# A nanobody against an archaeal DUF192 domain-containing protein

The target is a DUF192 domain-containing protein from Archaea.

Target sequence: MALNNFTYTDERNKKRAIKVKRVSVFSTGLMFKRNSSPLLFDMGEYRTFSIHSLFCPRFKALWLDTEKKVVKIIDVKPWKLNLRGEGRYLLEIPLK

Starting nanobody (numbered sequentially, like the target): QVQLVESGGGLVQAGGSLRLSCAASGSTFIFLPMGWYRQAPGKQRDFLAVISVGGIIHYADSVKGRFTISRDNAKNTAYLQMNSLKVEDTAVYYCAAILLQSEFDQYWGQGTQVTVSS

This is the structural model for those sequences.
Amino acid sequence: MALNNFTYTDERNKKRAIKVKRVSVFSTGLMFKRNSSPLLFDMGEYRTFSIHSLFCPRFKALWLDTEKKVVKIIDVKPWKLNLRGEGRYLLEIPLK
Amino acid sequence: QVQLVESGGGLVQAGGSLRLSCAASGSTFIFLPMGWYRQAPGKQRDFLAVISVGGIIHYADSVKGRFTISRDNAKNTAYLQMNSLKVEDTAVYYCAAILLQSEFDQYWGQGTQVTVSS
């Protein structure tokens, strides 16, 4: 398990740093995870896409543009479908 | 490739019961969470129930207590037992195999019609 430093600009235009596990867009993500590290998905390009939270804990989802600036943020409860956003990156941060 | 085939739909009177089946077939064997959804004419596709390989289950509030999801892992088949059916349950019912989180990529069946008459 390899954690990487990831720097981004938050919704208040402040620089943030967080340790993440980089995962493939073909990942099950937070499904069936109890105490996961934050996950970082790289779509490879700026695009619209959807996620779900079936079998996931509560998490904060941050869509980031190509310059790693937050463009959408939602607090995701378990068992939700069709959570849509635009971005190049998706950062999922489990919540307690 | 995973192919899903729903069966068990039909015409039933209100208050009645139906049991739907969803068989996975094809060259690729899949041990995935399975879900049931429905779509009435002119409406969005609605989530009903989901079951993991290990038996973790979740129901939408609209069907909780009336519908029961189950699976037979040896047959790679999921079931939806629908009791106390109402006219508003009339819809095409779909099963799905749930693969990914970030790029929602599910395999869907072709659907089976359930019509509930009063």
């Amino acid at each position: 398990m390899a954690l990487n430093n990831f720097t981004y600009t938050d919704e208040r235009n402040k620089k943030r740093a967080i340790k993440v596990k980089r995962v493939s867009v073909f990942s099950t993500g937070l499904m069936f995870k109890r105490n996961s590290s934050p996950l970082l998905f790289d779509m490879g390009e700026y695009r619209t896409f959807s996620i779900h939270s079936l079998f996931c804990p509560r998490f904060k989802a941050l869509w980031l543009d190509t310059e790693k600036k937050v463009v959408k943020i939602i607090d995701v409860k378990p068992w939700k479908l069709n959570l849509r956003g635009e971005g190049r990156y998706l950062l999922e941060i489990p919540l307690k | 490739q995973v192919q899903l085939v729903e069966s068990g739909g039909g015409l039933v009177q209100a208050g009645g019961s139906l049991r739907l089946s969803c068989a996975a077939s094809g060259s690729t064997f899949i041990f995935l969470p399975m879900g049931w959804y429905r779509q009435a004419p002119g409406k969005q596709r609605d989530f009903l129930a989901v079951i993991s390989v290990g038996g973790i289950i979740h129901y939408a509030d609209s069907v909780k207590g009336r519908f029961t999801i189950s699976r037979d892992n040896a047959k790679n088949t999921a079931y939806l037992q629908m009791n106390s059916l109402k006219v508003e349950d009339t819809a095409v019912y779909y099963c799905a195999a749930i693969l990914l989180q970030s790029e929602f990529d599910q395999y869907w069946g072709q659907g089976t019609q359930v019509t509930v008459s009063s």

All structures and binding effects described here are computed, and none has been measured.

## The CDR3 and CDR1 loops

The first design carries Q101R in the nanobody's CDR3. Q101 lies against target G29, H52 and C56, pairs its backbone with S27, and hydrogen-bonds to E92 and the backbones of L30 and H52. The variant is predicted to bind much more weakly, with no dependable binding geometry. Arginine could in principle pair with E92, but it is longer than glutamine and its side chain cannot accept hydrogen bonds, so it probably fits this site poorly. The starting sequence remains the working design.

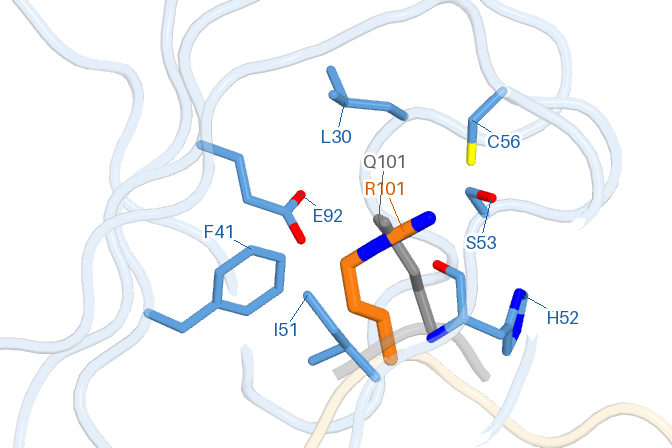
Q101R near target L30, H52, C56 and E92, with the old side chain in gray, the new one in orange and target residues in blue. Each close-up shows one of several predicted models, with close polar atoms joined by dashes; a bond that most other predictions lack is treated as absent in the text.

E103V changes a CDR3 glutamate that only grazes target F49 and S50. Predicted binding is weaker, and the model cannot place the nanobody reliably. Such faint contacts do not explain the loss, although the negative charge may matter, or a β-branched residue may suit the loop badly.

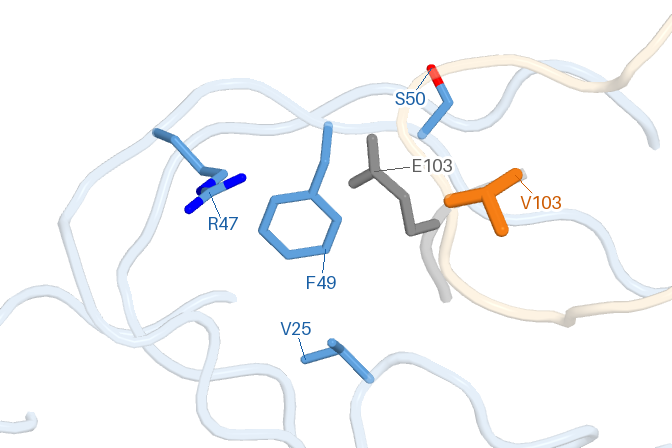
E103V beside target R47, F49 and S50.

In CDR1, P33V replaces a proline resting against target F32 and F55. This design is predicted to bind about as tightly as before and is not kept. The nanobody shifts, with V33 meeting target L54 and F55. Binder Y37 and F47 gain contacts with target W79, and binder F104 with F41, while binder F47 leaves L81 and L100 loses F26 and its hydrogen bond to H52. The gains and losses appear to cancel.

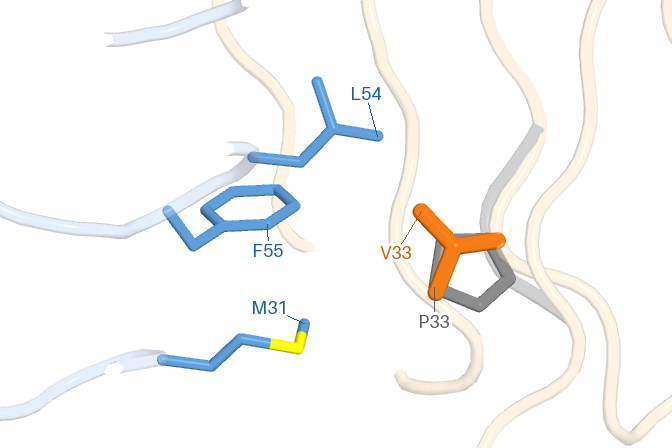
P33V near target M31, L54 and F55, with the old binder laid onto the new pose.

L100E/Q101E alters adjacent CDR3 residues: L100, which touches target F26 and bonds through its backbone to H52, and Q101, with its network around H52 and E92. Much weaker binding is predicted, and no clear pose emerges. One new charge would face an aromatic ring and the other a glutamate. Either could be costly, and their effects cannot be separated.

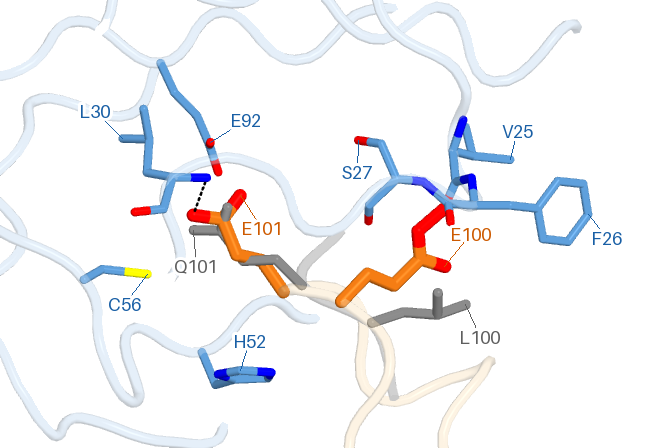
L100E/Q101E among target F26, S27, H52 and E92.

## The target's F55 and H52 surfaces

I56T changes a CDR2 isoleucine lying against target F32 and F55. The design is predicted to bind more weakly, and its placement is uncertain. Threonine keeps the branched shape but is smaller and more polar, so it probably covers the phenylalanines less well.

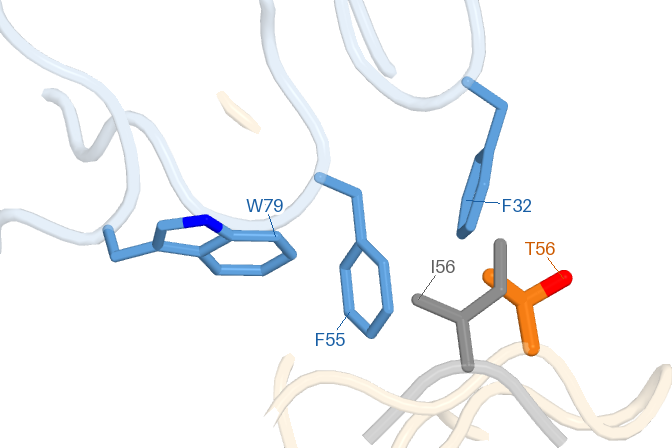
I56T near target F32, F55 and W79.

Q101M returns to the glutamine that bonds to target L30, H52 and E92. The prediction is for weaker binding, without a trustworthy pose, though the drop is smaller than with arginine. Methionine is neutral and close to glutamine in size but lacks the amide, which suggests that filling the space is not enough.

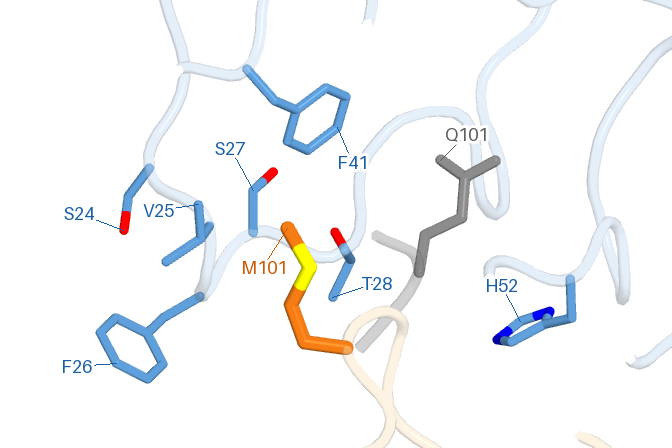
Q101M near target F26, S27 and H52, with the variant laid onto the earlier design's pose.

With I56P, proline takes over the binder's contact with target F32 and F55. This nanobody is expected to bind more weakly and finds no well-defined position. Proline is nonpolar, but it has less reach than isoleucine and constrains the backbone. Like threonine, it may leave the aromatic patch poorly covered.

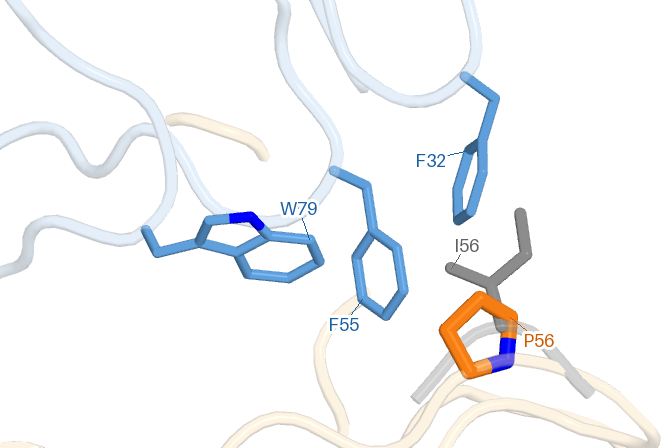
I56P beside target F32, F55 and W79.

Q101K puts lysine in place of the amide that meets target E92 and the L30 and H52 backbones. The variant is predicted to bind far more weakly, with no reliable complex. As with arginine, an opposite charge near E92 seems unable to compensate for glutamine's precise hydrogen bonding.

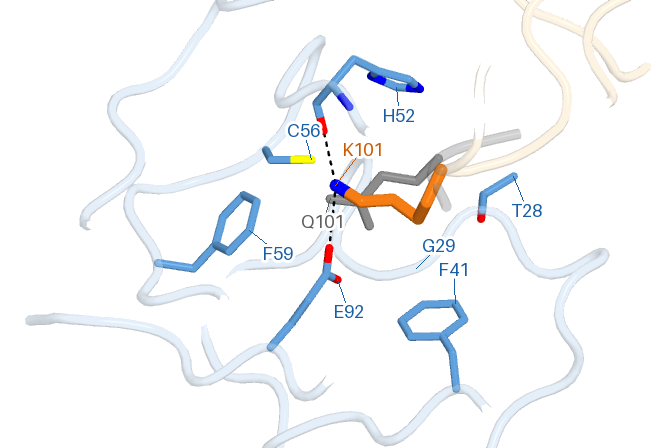
Q101K near target G29, H52, C56 and E92.

## CDR2 near W79 and the middle of CDR3

H58V/S102I changes CDR2 residue H58, which leans on target W79, and CDR3 residue S102, which hydrogen-bonds to the backbone of target V25. Together they are predicted to weaken binding, and the pose becomes doubtful. A ring and a hydroxyl are lost at once, so neither replacement can be blamed individually.

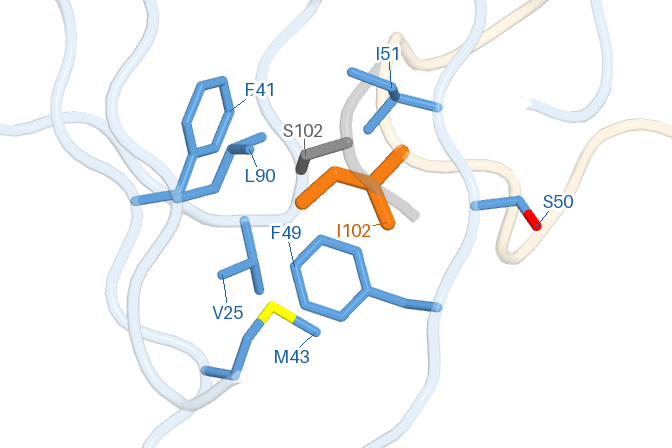
S102I near target V25, F41, F49 and I51.

H58L/Q101H replaces both the histidine against target W79 and the glutamine bonded around target H52. Computed binding is much weaker, with no convincing arrangement of the partners. Histidine can donate and accept hydrogen bonds, but its rigid ring may not reach glutamine's partners. The leucine could also contribute.

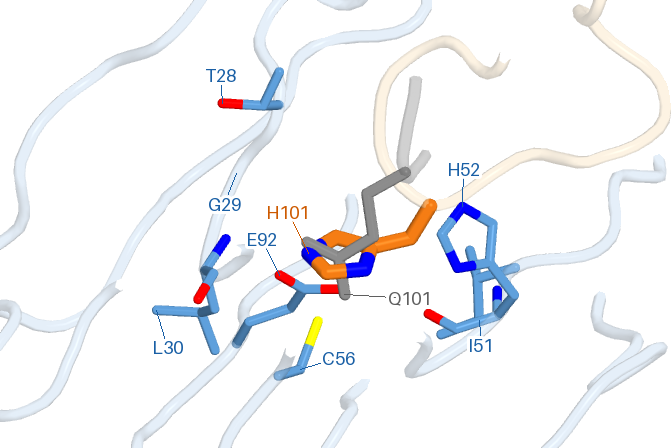
Q101H among target G29, L30, H52 and E92.

In I51D/S102G, the binder gives up a CDR2 isoleucine that just brushes target F55 and the serine bonded to target V25. The pair is predicted to bind much more weakly and yields no secure pose. Position 51 usually points into a nanobody's core, where a charge would be disruptive, and glycine may loosen CDR3. Both explanations remain conjecture.

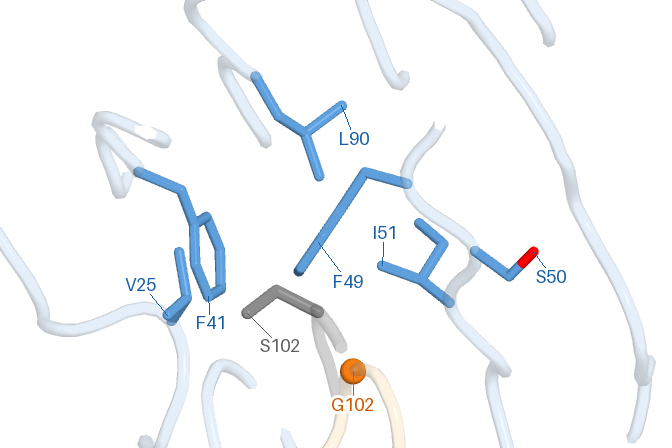
S102G near target V25, F41 and F49.

V50A/Q101R shortens a CDR2 valine touching target F55 and W79 and again replaces the glutamine bonded to target E92. The predicted binding is far weaker, and the geometry is unresolved. Q101R alone already produces a large loss, so this design says little about V50A.

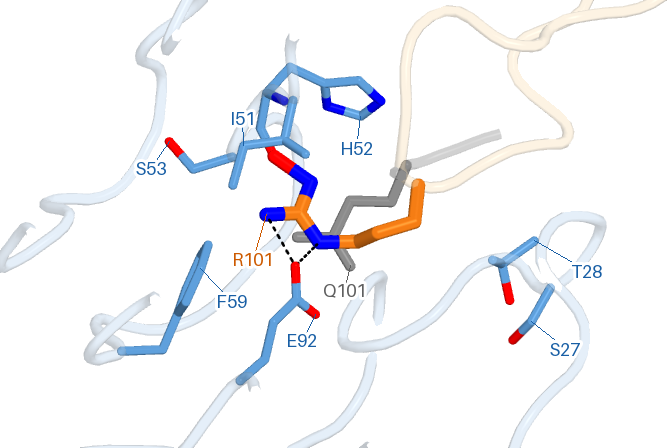
Q101R near target S27, H52 and E92.

H58F changes only the histidine that meets target W79. The nanobody is predicted to bind more weakly, and its position cannot be trusted. An aromatic ring alone is evidently insufficient, and histidine's smaller size or its polar nitrogens may be what suits this spot.

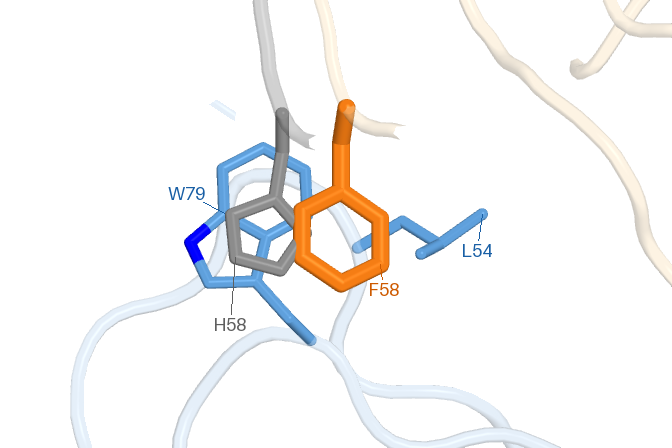
H58F beside target L54 and W79.

S102V, made alone, removes the hydroxyl that bonds to the backbone of target V25. This design is predicted to bind more tightly and becomes the working design. V102 nestles against F41 and F49 on the target's strands, while binder E103 closes on S50 and binder F104 reaches V25 and F26. Covering nonpolar surface is probably worth more here than serine's hydrogen bond. The similar isoleucine appeared only alongside H58V, so its own effect remains unknown.

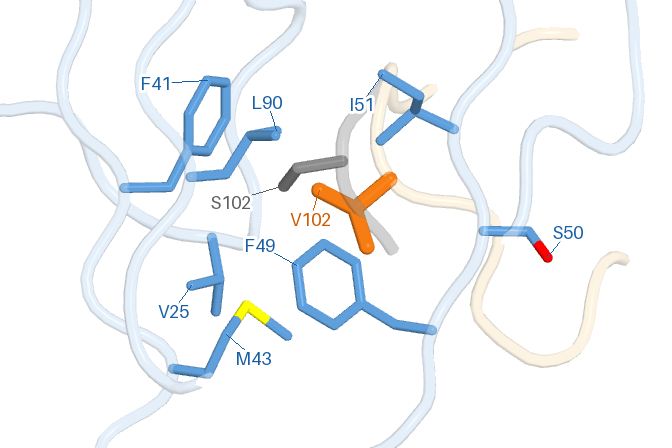
S102V among target V25, F41, M43 and F49.

## The strand around S50 and the W79 loop

E103T is made on the S102V background. There, E103 pairs its backbone with target S50, lies along S50, I51 and H52, and hydrogen-bonds to the backbones of H52 and N82. Weaker binding is predicted. T103 retains only the backbone pairing. Binder I98, V102 and F104 pick up target H52, M43 and R47, respectively, but F104 leaves F26. Losing the carboxylate and its interactions is a likely cause, consistent with the earlier valine.

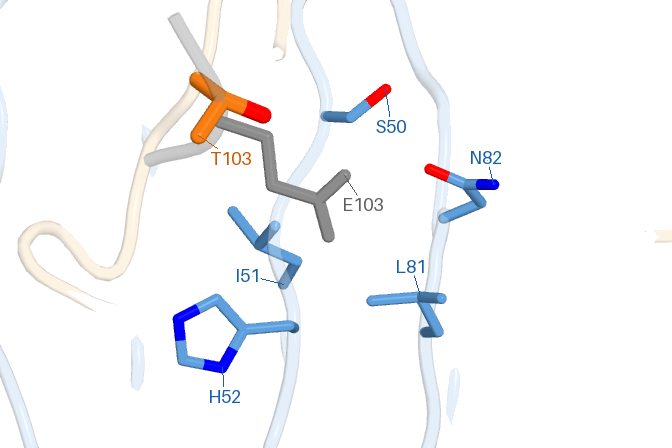
E103T near target S50, I51, H52 and N82.

H58W exchanges the histidine against target W79 for a tryptophan. The variant is predicted to bind much more weakly, with no credible pose. The loss exceeds that with phenylalanine, although the backgrounds differ, which suggests that room beside W79 is limited.

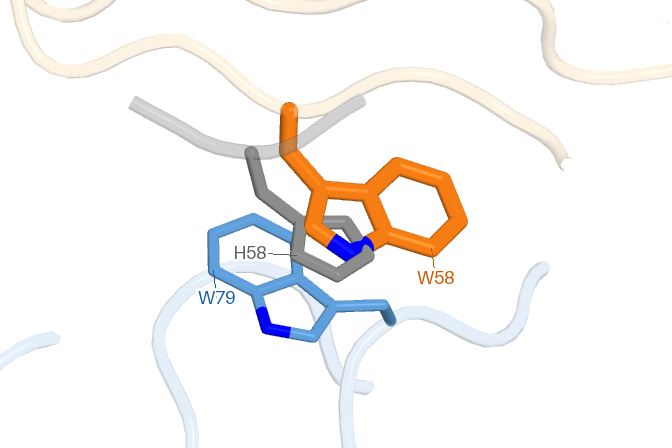
H58W next to target W79.

I51L/F104Y changes the CDR2 isoleucine that skims target F55 and the CDR3 phenylalanine touching target V25, F26 and M43. Predicted binding is tighter, so both replacements join S102V in the working design. L51 still only skims F55, Y104 makes just faint contact with V25 and F26, and binder I98 gains target M31. These contacts do not account well for the improvement, and neither replacement can be credited alone.

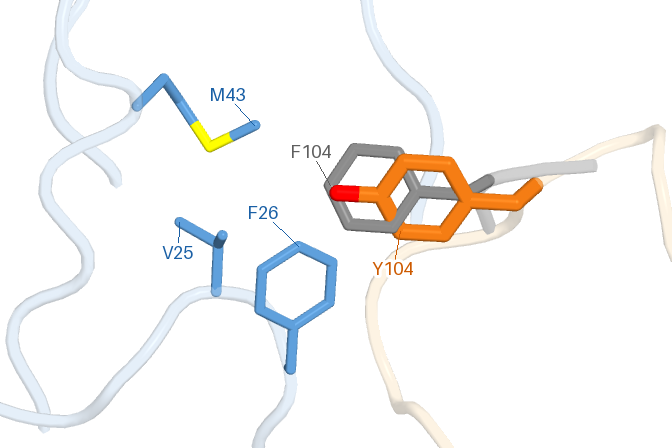
F104Y near target V25, F26 and M43.

H58Y/E103P replaces the histidine at target W79 and the glutamate bonded to target S50, H52 and N82. The design is predicted to bind far more weakly. Y58 still meets W79, while P103 touches F26 and F49 without the earlier hydrogen bonds. Binder L100 gains target S27, Q101 trades G29 for T28 and M31, and binder F47 and I98 lose L54 and M31, respectively. Proline has neither a backbone NH nor a charge, but larger rings at 58 are also unfavorable alone, so both replacements may contribute.

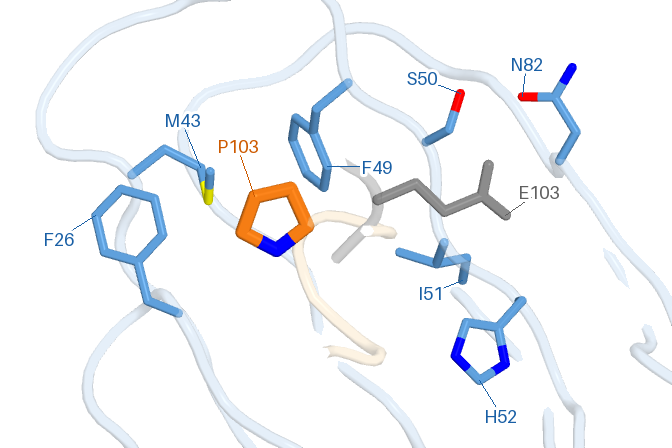
E103P near target F26, F49, S50 and H52.

E103D shortens that same glutamate, which runs along target S50 to H52 and reaches N82. The result is predicted to bind more tightly and is carried forward. D103 keeps the backbone pairing with S50, rests against F49 and forms a salt bridge with target R47. Binder Q44, I98 and V102 gain target N82, H52 and M43, respectively, while binder S52 loses F32 and I98 loses M31 and L54. The shorter side chain probably presents its charge better to R47, an interaction that valine, threonine and proline cannot supply.

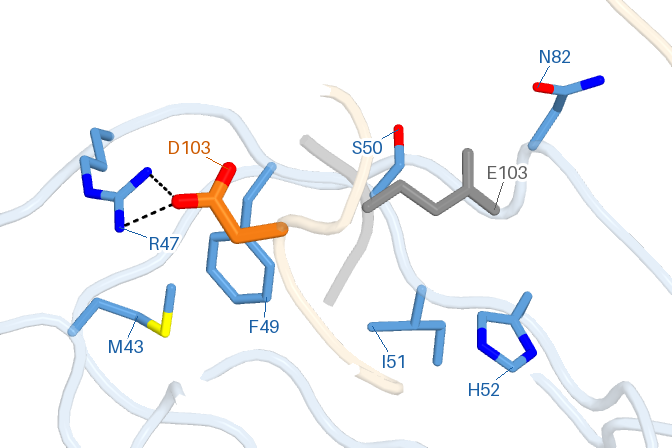
E103D among target R47, F49 and S50.

## The assembled interface

The best design overall carries I51L/S102V/E103D/F104Y. It is predicted to bind much more tightly than the starting nanobody, in a well-defined pose.

Final sequence: QVQLVESGGGLVQAGGSLRLSCAASGSTFIFLPMGWYRQAPGKQRDFLAVLSVGGIIHYADSVKGRFTISRDNAKNTAYLQMNSLKVEDTAVYYCAAILLQVDYDQYWGQGTQVTVSS

In this complex Y104 occupies a different position than when it was introduced. It lies against target S50, I51, H52 and L81 and hydrogen-bonds to the backbone of N82.

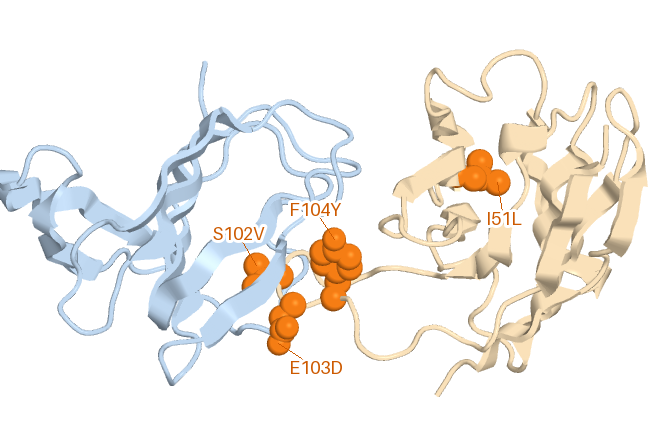
The whole final complex, with the target in pale blue, the binder in pale orange and side chains that differ from the start as orange spheres.

## What this target asks of a binder

The predictions favor an interface centered on CDR3. Binder position 101 calls for glutamine, whose neutral amide fits the site around target L30, H52 and E92, with L100 beside it covering F26. Position 102 favors a compact nonpolar residue, valine, against target F41, M43, F49 and I51. Position 103 favors an acid, preferably aspartate, that can reach target R47 while its backbone pairs with S50. Y104 and L51 are supported only as a pair.

A second patch covers the target's F32, L54, F55, W79 and L81, using binder P33, V50, S52 and H58 together with framework residues Y37 and F47. Here the models favor keeping histidine at 58 and isoleucine at 56, although I56 is no longer a main contact in the final complex. Position 33 tolerates valine.

The predictions argue against positive charge or methionine at 101, uncharged replacements at 103, larger rings at 58, and threonine or proline at 56. Charges at 51 and 100 are suspect too, though they appear only in combination with other replacements.